# Mutations in a helical minibinder facing Asp23 of ribosomal protein bL17

Asp23 stands out at this site: it is an acidic residue on a helix of a protein otherwise crowded with lysine and arginine. The target is the large ribosomal subunit protein bL17 from the Terrabacteria group. Near Asp23, the target's helices offer nonpolar Ala15, Leu16 and Leu20, as well as basic Lys5 and Arg8. Its strands add Ile30, Ile31, Thr32, Thr33 and Met112.

The binder is an 84-residue helical minibinder. Structures and outcomes here are all computed, not measured, so experiments could disagree with them. For the starting design, the model finds no placement on the target that it trusts.

Target sequence: MPFSKLGRNKSQRRALLRTLMTDLIVNEQIITTESKAKELQRLADKMITLAKKGTLHTRRQAARHLFDEKINEETTVLQKLFQKLASQYLNCQGGYTRVIKTVPRRGDAAPMAIIAFA

Starting binder sequence: SEKIREMLVKLINKMLRIMNKIYPKVEKQPEKKRDTFLNLAVQLYELLDKVKKVKGTDKDQKKELKKLYKEFKAFLKEFKKAMQ

Backbone model:
Amino acid sequence: MPFSKLGRNKSQRRALLRTLMTDLIVNEQIITTESKAKELQRLADKMITLAKKGTLHTRRQAARHLFDEKINEETTVLQKLFQKLASQYLNCQGGYTRVIKTVPRRGDAAPMAIIAFA
Amino acid sequence: SEKIREMLVKLINKMLRIMNKIYPKVEKQPEKKRDTFLNLAVQLYELLDKVKKVKGTDKDQKKELKKLYKEFKAFLKEFKKAMQ
């Protein structure tokens, strides 16, 4: 069984979603395809739910779905998720993002959307 | 081949990250500039999809990937001009 084949497929799928999730946390809104925005919306709901619980275990779980890059000298992506974003949604039960369809001017493009924290 | 495809996917993804980093500022710009940016984002996502879907013999794949790389370079020039 090819060792690199199994690792490559998992890494490729996770890398795409991890990058999008990271950028969503950093920029609080991003542009992507509609299908990826819907997939990311489900992941973002999970991420906020984990962050609201705020335990070491949920922090480790959340870290699996993002790249914990520095946003600035004092704040990382994971810190922003657990400190800022989670506090904004303490009284909400789901629905932490909105997906807004955008129509390309050319009319022949794949369906695109903006995903943002609500 | 696979090496050319991987390189091009990396370059396009890096550009997508850049576009998503500046989008919040662009979203506040006049509608014409915002719409131009959104159309460019659509073009870049379409290009990424084309790169991922290239099939055929190794020779056919290399030819198509080189064409798509030229399209990516043209995109970068168009993006720079539009965002001046």

## 1. p.Leu38Ile/p.Tyr45Val/p.Glu46Ser

This mutant changes three residues on binder helix 2. Its predicted binding is weaker than that of the starting design, so the starting design remains the parent sequence. Neither version has a placement the model trusts, so there are no reliable contacts to compare. The contacts therefore cannot explain the drop, and no single mutation can be blamed.

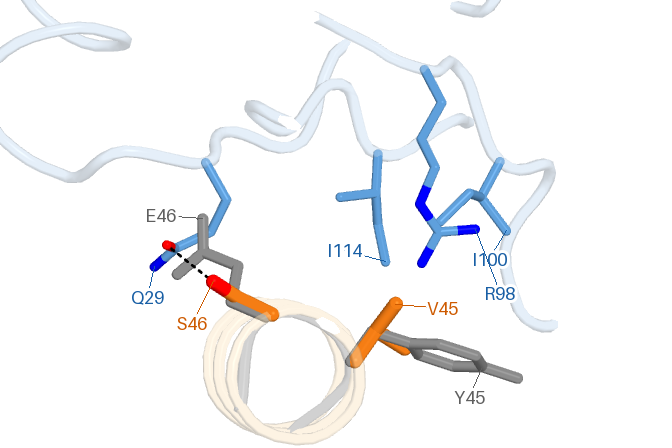
Close-up of p.Tyr45Val and p.Glu46Ser, with the old side chains gray, the new ones orange and target residues Gln29, Arg98, Ile100 and Ile114 blue; the old binder is laid onto the new pose. Throughout, dashed lines are the polar contacts of just the one model drawn; the text goes by what most predictions agree on, which may be fewer bonds.

## 2. p.Asn13Leu

This mutant changes one residue on binder helix 1, replacing a polar amide with a nonpolar side chain. Predicted affinity rises sharply, and the mutant becomes the parent sequence. The model now commits to a placement, in which Leu13 rests against Ala15 and Leu16 of the target. A likely reason is that a nonpolar side chain suits these nonpolar neighbors better than asparagine does. Because the mutation is alone, the gain belongs to it.

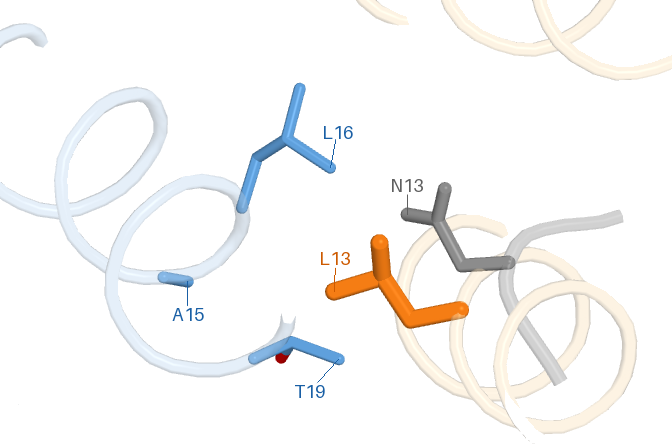
Close-up of p.Asn13Leu beside target residues Ala15, Leu16 and Thr19.

## 3. p.Thr36Lys

This mutant places a long, positively charged side chain on binder helix 2. Computed binding is essentially unchanged, and the parent sequence is kept. Neither Thr36 nor Lys36 holds a lasting contact with the target, which probably explains why the swap matters so little.

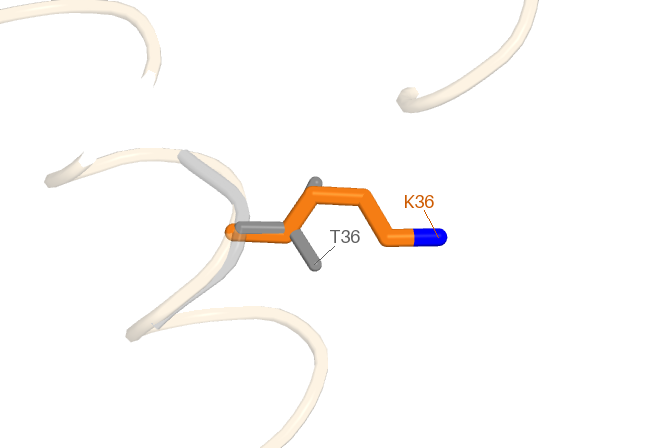
Close-up of p.Thr36Lys, with no target residue close enough to be drawn.

## 4. p.Arg17Lys/p.Tyr45Arg/p.Leu48Arg

This mutant changes one residue on helix 1 and two on helix 2. It is expected to be a much weaker binder, and the parent sequence stands. In the parent, Arg17 forms salt bridges with target Asp23 and Glu69 and lies along Thr19 and Asp23. Tyr45 hydrogen-bonds to Thr32 and to the backbone of Ile31, while resting against Thr32, Thr33 and Met112. Leu48 covers target Leu16.

The mutant loses its trusted placement, and these contacts with it. The two new arginines probably put charge where the parent has largely nonpolar contacts, but the trio cannot be separated.

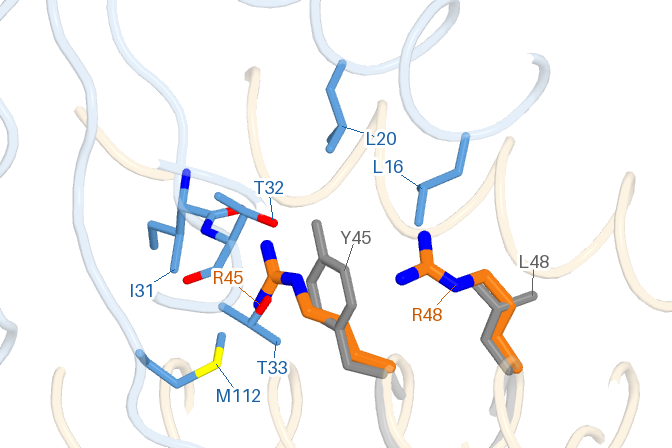
Close-up of p.Tyr45Arg and p.Leu48Arg near target residues Leu16, Leu20, Ile31, Thr32, Thr33 and Met112, with the mutant laid onto the earlier design's pose.

## 5. p.Arg17Met/p.Asn20Gln/p.Lys52Ile

This mutant changes two residues on helix 1 and one on helix 2. The predicted effect is strongly negative, and the parent sequence carries on. Arg17 again holds Asp23 and Glu69 in the parent. Asn20 sits against target Ile30 and hydrogen-bonds to the backbone of Ile31, while Lys52 only grazes Gln12, Arg13 and Leu16.

No trusted placement survives. Methionine has no charge to offer the two acids, which may contribute, although the other two mutations could also matter.

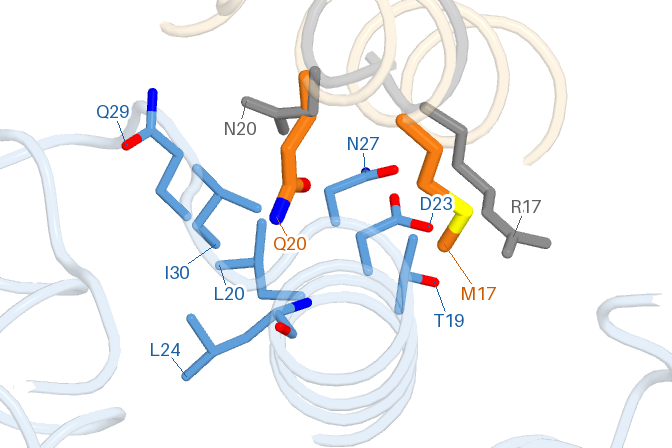
Close-up of p.Arg17Met and p.Asn20Gln near target residues Thr19, Leu20, Asp23, Leu24, Asn27, Gln29 and Ile30, with the mutant laid onto the earlier design's pose.

## 6. p.Arg5Lys/p.Arg17Tyr/p.Tyr45Phe

This mutant changes two residues on helix 1 and one on helix 2. Predicted binding is much weaker, leaving the parent sequence in place. Arg5 makes only slight contact with target Gln12, so the more substantial parent contacts at stake are those of Arg17 and Tyr45.

Tyr17 cannot supply arginine's positive charge to Asp23 and Glu69, a plausible reason for the loss. Phe45 keeps the aromatic ring but lacks the hydroxyl needed for the tyrosine's hydrogen bonds. With the placement gone, their separate effects remain unknown.

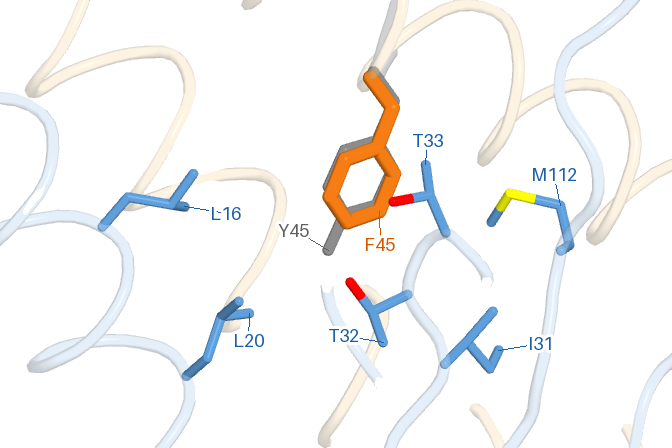
Close-up of p.Tyr45Phe near target residues Leu16, Leu20, Ile31, Thr32, Thr33 and Met112.

## 7. p.Leu13Asn/p.Arg17Met/p.Tyr45Arg

This mutant returns position 13 to asparagine and changes positions 17 and 45 as well. Predicted affinity falls steeply, and the parent sequence is retained. Three sets of contacts are at risk: Leu13 with Ala15 and Leu16, Arg17 with its acidic partners, and Tyr45 with the strand residues and Met112.

The model no longer settles on a placement. Asn13 probably fits its nonpolar neighbors poorly, in keeping with the earlier single mutation there, but this result does not divide the damage among the three.

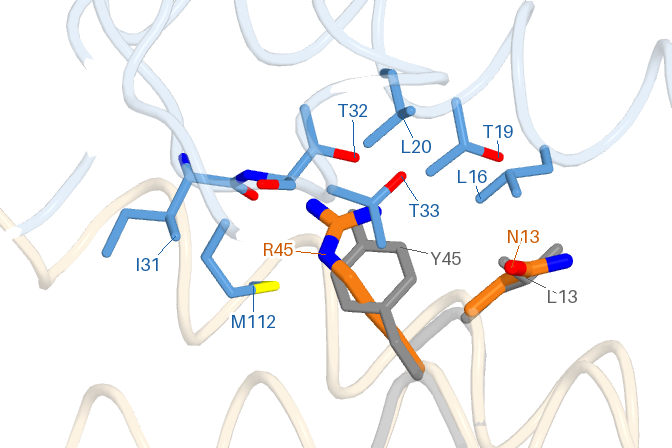
Close-up of p.Leu13Asn and p.Tyr45Arg near target residues Leu16, Thr19, Leu20, Ile31, Thr32, Thr33 and Met112, with the mutant laid onto the earlier design's pose.

## 8. p.Arg17His

This mutant changes only position 17, on helix 1. It is expected to be a far weaker binder, so the parent sequence does not change. Arg17's salt bridges with Asp23 and Glu69, and its contact with Thr19, disappear along with the trusted placement. Histidine is shorter and often uncharged, so it is probably a poor substitute between two acids. Here the loss can be assigned to position 17 itself.

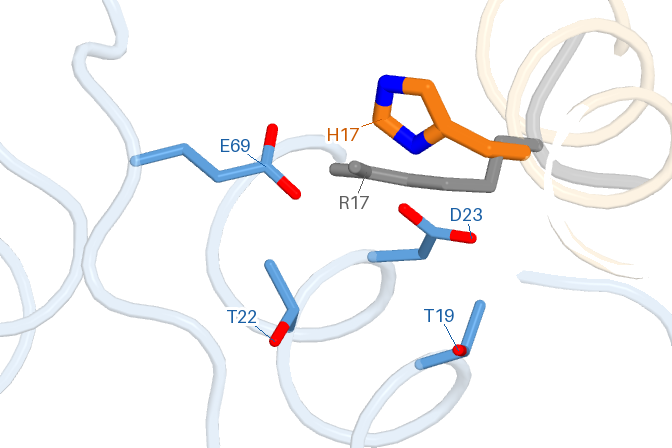
Close-up of p.Arg17His near target residues Thr19, Thr22, Asp23 and Glu69.

## 9. p.Leu13Val/p.Arg17Ser/p.Glu27Ala

This mutant shortens three side chains on helix 1. Computed binding goes down, plainly rather than drastically, and the parent sequence is kept. The placement survives this time. Val13 shifts its contact from Ala15 and Leu16 to Thr19. Ser17 keeps a hydrogen bond to Asp23 but no salt bridge, and Ala27 loses the hydrogen bond that Glu27 makes to target Gln29.

Elsewhere, Tyr45 gives up its bond to the backbone of Ile31. The smaller side chains probably leave weaker contacts overall, with no way to rank the three.

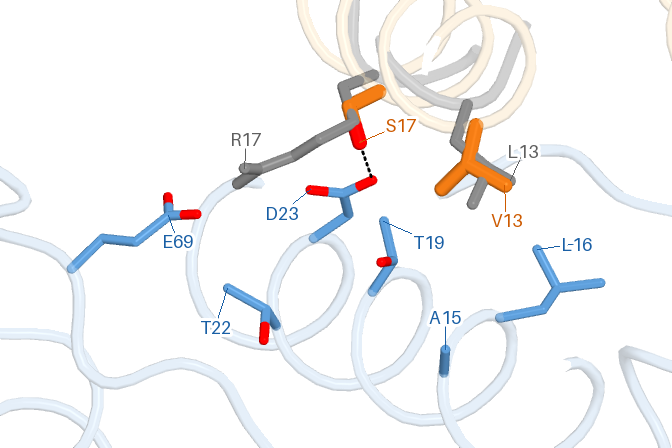
Close-up of p.Leu13Val and p.Arg17Ser near target residues Ala15, Leu16, Thr19, Thr22, Asp23 and Glu69.

## 10. p.Glu2Leu

This mutant swaps an acidic residue for a nonpolar one near the start of helix 1. The predicted effect is close to nil, and the parent sequence stays as it is. Glu2 lies against target Arg8, whereas Leu2 has no lasting contact. The Arg8 contact therefore appears dispensable in this background.

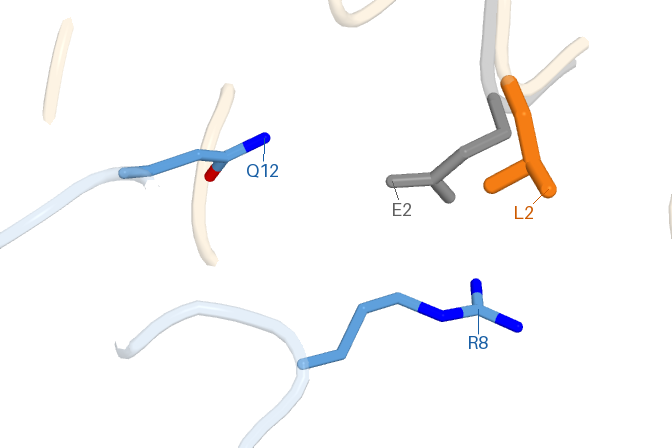
Close-up of p.Glu2Leu near target residues Arg8 and Gln12.

## 11. p.Tyr45Phe/p.Asp49Glu/p.Lys55Glu

This mutant changes two residues on helix 2 and one in the loop after it. Predicted binding is much stronger, and the mutant becomes the new parent sequence. Phe45 gives up both tyrosine hydrogen bonds but still covers Thr32, Thr33 and Met112, and it adds Leu16. Position 49 touches nothing before or after.

At position 55, a lysine without a target contact becomes a glutamate that forms a salt bridge with target Lys5. This pairing of opposite charges is a likely contributor. Binder Leu16 also gains contact with target Leu20, while Leu38 moves from Ile31 to Pro104. The trio shares the credit, since Phe45 also appears in the failed combination of section 6.

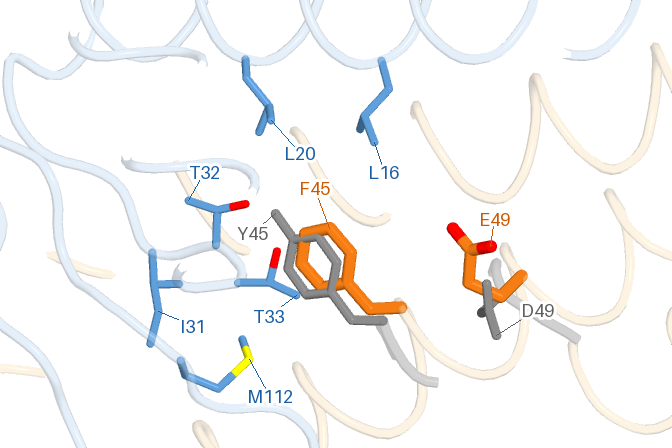
Close-up of p.Tyr45Phe and p.Asp49Glu near target residues Leu16, Leu20, Ile31, Thr32, Thr33 and Met112.

## 12. p.Glu2His/p.Arg17Asn/p.Tyr23Leu

This mutant changes three residues along helix 1. Predicted affinity drops heavily, and the parent sequence holds. Glu2 now forms a salt bridge with Arg8 in the parent, Arg17 keeps its usual acidic partners, and Tyr23 lies against Gln29, Ile31 and Ile114.

All of this goes when the model loses its placement. Asn17 is uncharged and cannot restore the salt bridges, a probable part of the cause. The contribution of Leu23 remains unresolved.

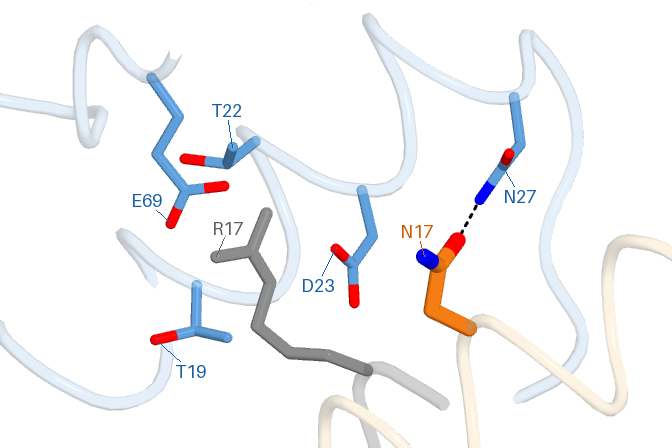
Close-up of p.Arg17Asn near target residues Thr19, Thr22, Asp23, Asn27 and Glu69.

## 13. p.Leu16Ile

This mutant exchanges one nonpolar residue for another of equal size on helix 1. It is expected to be a weaker binder, and the parent sequence remains. Binder Leu16 rests firmly against target Leu20, while Ile16 only brushes target Leu16 and Leu20.

Nearby contacts also shift: Tyr23 loses Gln29, Glu46 loses a salt bridge with Arg106, and Leu38 trades Met112 for Ile31. As polarity and size are unchanged, side-chain shape is the likely issue.

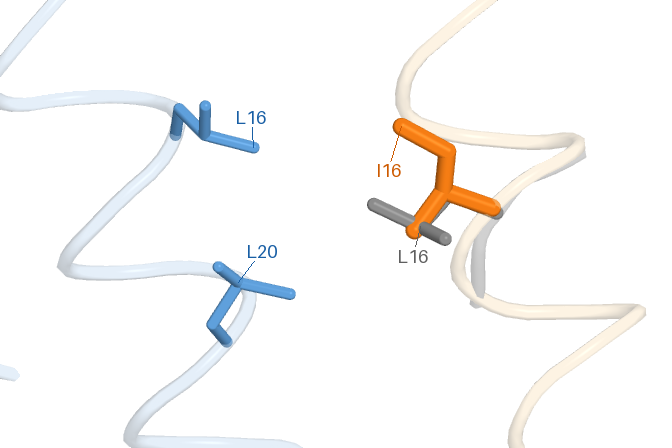
Close-up of p.Leu16Ile near target residues Leu16 and Leu20.

## 14. p.Leu13Tyr/p.Lys21Glu/p.Phe45Val

This mutant changes two residues on helix 1 and one on helix 2. Computed binding goes down severely, and the parent sequence continues. Leu13 and Phe45 both make nonpolar contacts in the parent, whereas Lys21 merely skims target Asn27.

The trusted placement vanishes. Val45 is smaller and has no aromatic ring, so it probably covers Leu16, Thr32, Thr33 and Met112 less well. Tyr13 may be harmful too, and the test cannot tell them apart.

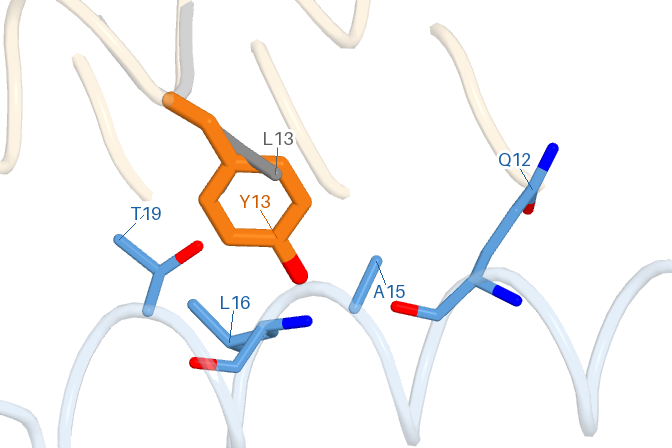
Close-up of p.Leu13Tyr near target residues Gln12, Ala15, Leu16 and Thr19, with the mutant laid onto the earlier design's pose.

## 15. p.Val42Ala/p.Lys52Asp/p.Asp58Glu

This mutant changes two residues on helix 2 and one on helix 3. The predicted effect is positive, and the mutant replaces the parent sequence. Ala42 keeps Met112 but loses Pro104 and Ala109. Lys52 rests against Gln12, while Asp52 lightly touches Arg8, Asn9 and Gln12. Position 58 is away from the target in both versions.

Phe37 and Leu38 gain contact with Ile31, though Leu38 loses Pro104 and Met112, and Glu46 loses its salt bridge with Arg106. Asp52's negative charge near Arg8 may help, but the mixed contacts do not fully explain the gain.

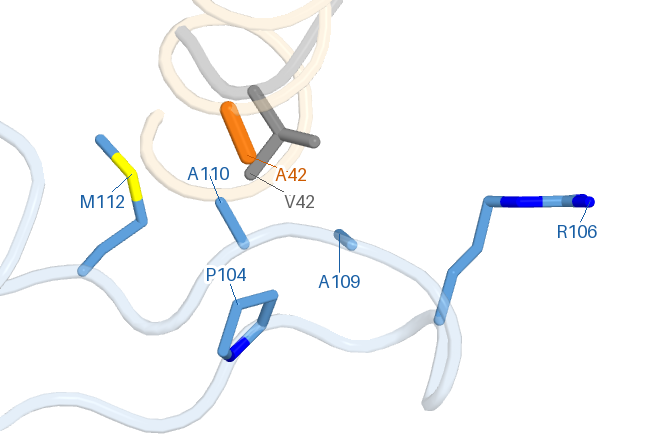
Close-up of p.Val42Ala near target residues Pro104, Arg106, Ala109, Ala110 and Met112.

## 16. p.Lys33Ile/p.Phe37Ile/p.Ala82Ile

This mutant puts isoleucine at two positions on helix 2 and one on helix 3. Predicted binding is about level with the parent sequence, which is kept. Positions 33 and 82 make no lasting contact in either version. Phe37 rests against target Ile31, and Ile37 does not, so that contact seems to add little, unless another mutation offsets its loss.

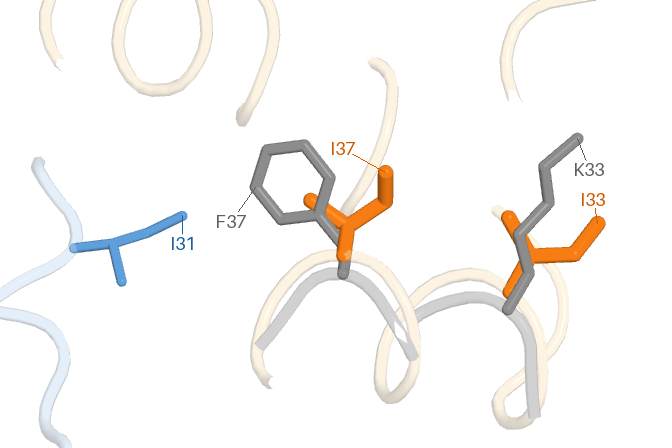
Close-up of p.Lys33Ile and p.Phe37Ile near target residue Ile31.

## The best predicted design

The strongest predicted binder is the mutant from section 15, which also carries the mutations kept in sections 2 and 11. It is expected to bind much more strongly than the starting design, and the model places it with confidence.

Final binder sequence: SEKIREMLVKLILKMLRIMNKIYPKVEKQPEKKRDTFLNLAAQLFELLEKVDKVEGTEKDQKKELKKLYKEFKAFLKEFKKAMQ

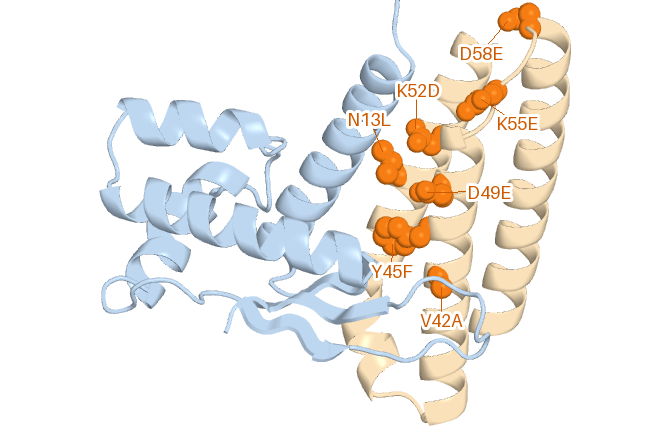
The whole final complex, with the target pale blue, the binder pale orange and the side chains that differ from the start shown as orange spheres.

## What this target wants from a binder

The predictions favor arginine at position 17, where it can pair with Asp23 and Glu69. Histidine alone is enough to undo the predicted binding, and every combination that replaces this arginine is also weaker.

They also favor leucine at positions 13 and 16, facing the target's nonpolar helix surface. Asparagine at 13 and isoleucine at 16 each do worse in single comparisons. Valine and tyrosine at 13 appear only in weaker combinations.

Position 45 appears to want an aromatic ring against Leu16, Thr32, Thr33 and Met112. Phenylalanine is in the best design, while arginine and valine occur only in losing groups. Its advantage over tyrosine is not isolated. Tyr23, Asn20 and Leu48 also make contacts worth keeping, although their replacements were never tested alone.

Near Lys5 and Arg8, acidic side chains at positions 55 and 52 look promising, but both arrived with other mutations. Positions 2 and 36 tolerate the single changes tried. Overall, the predictions advise against losing the charge pairing at 17, placing polar groups at 13, or trading the ring at 45 for a charged or small side chain.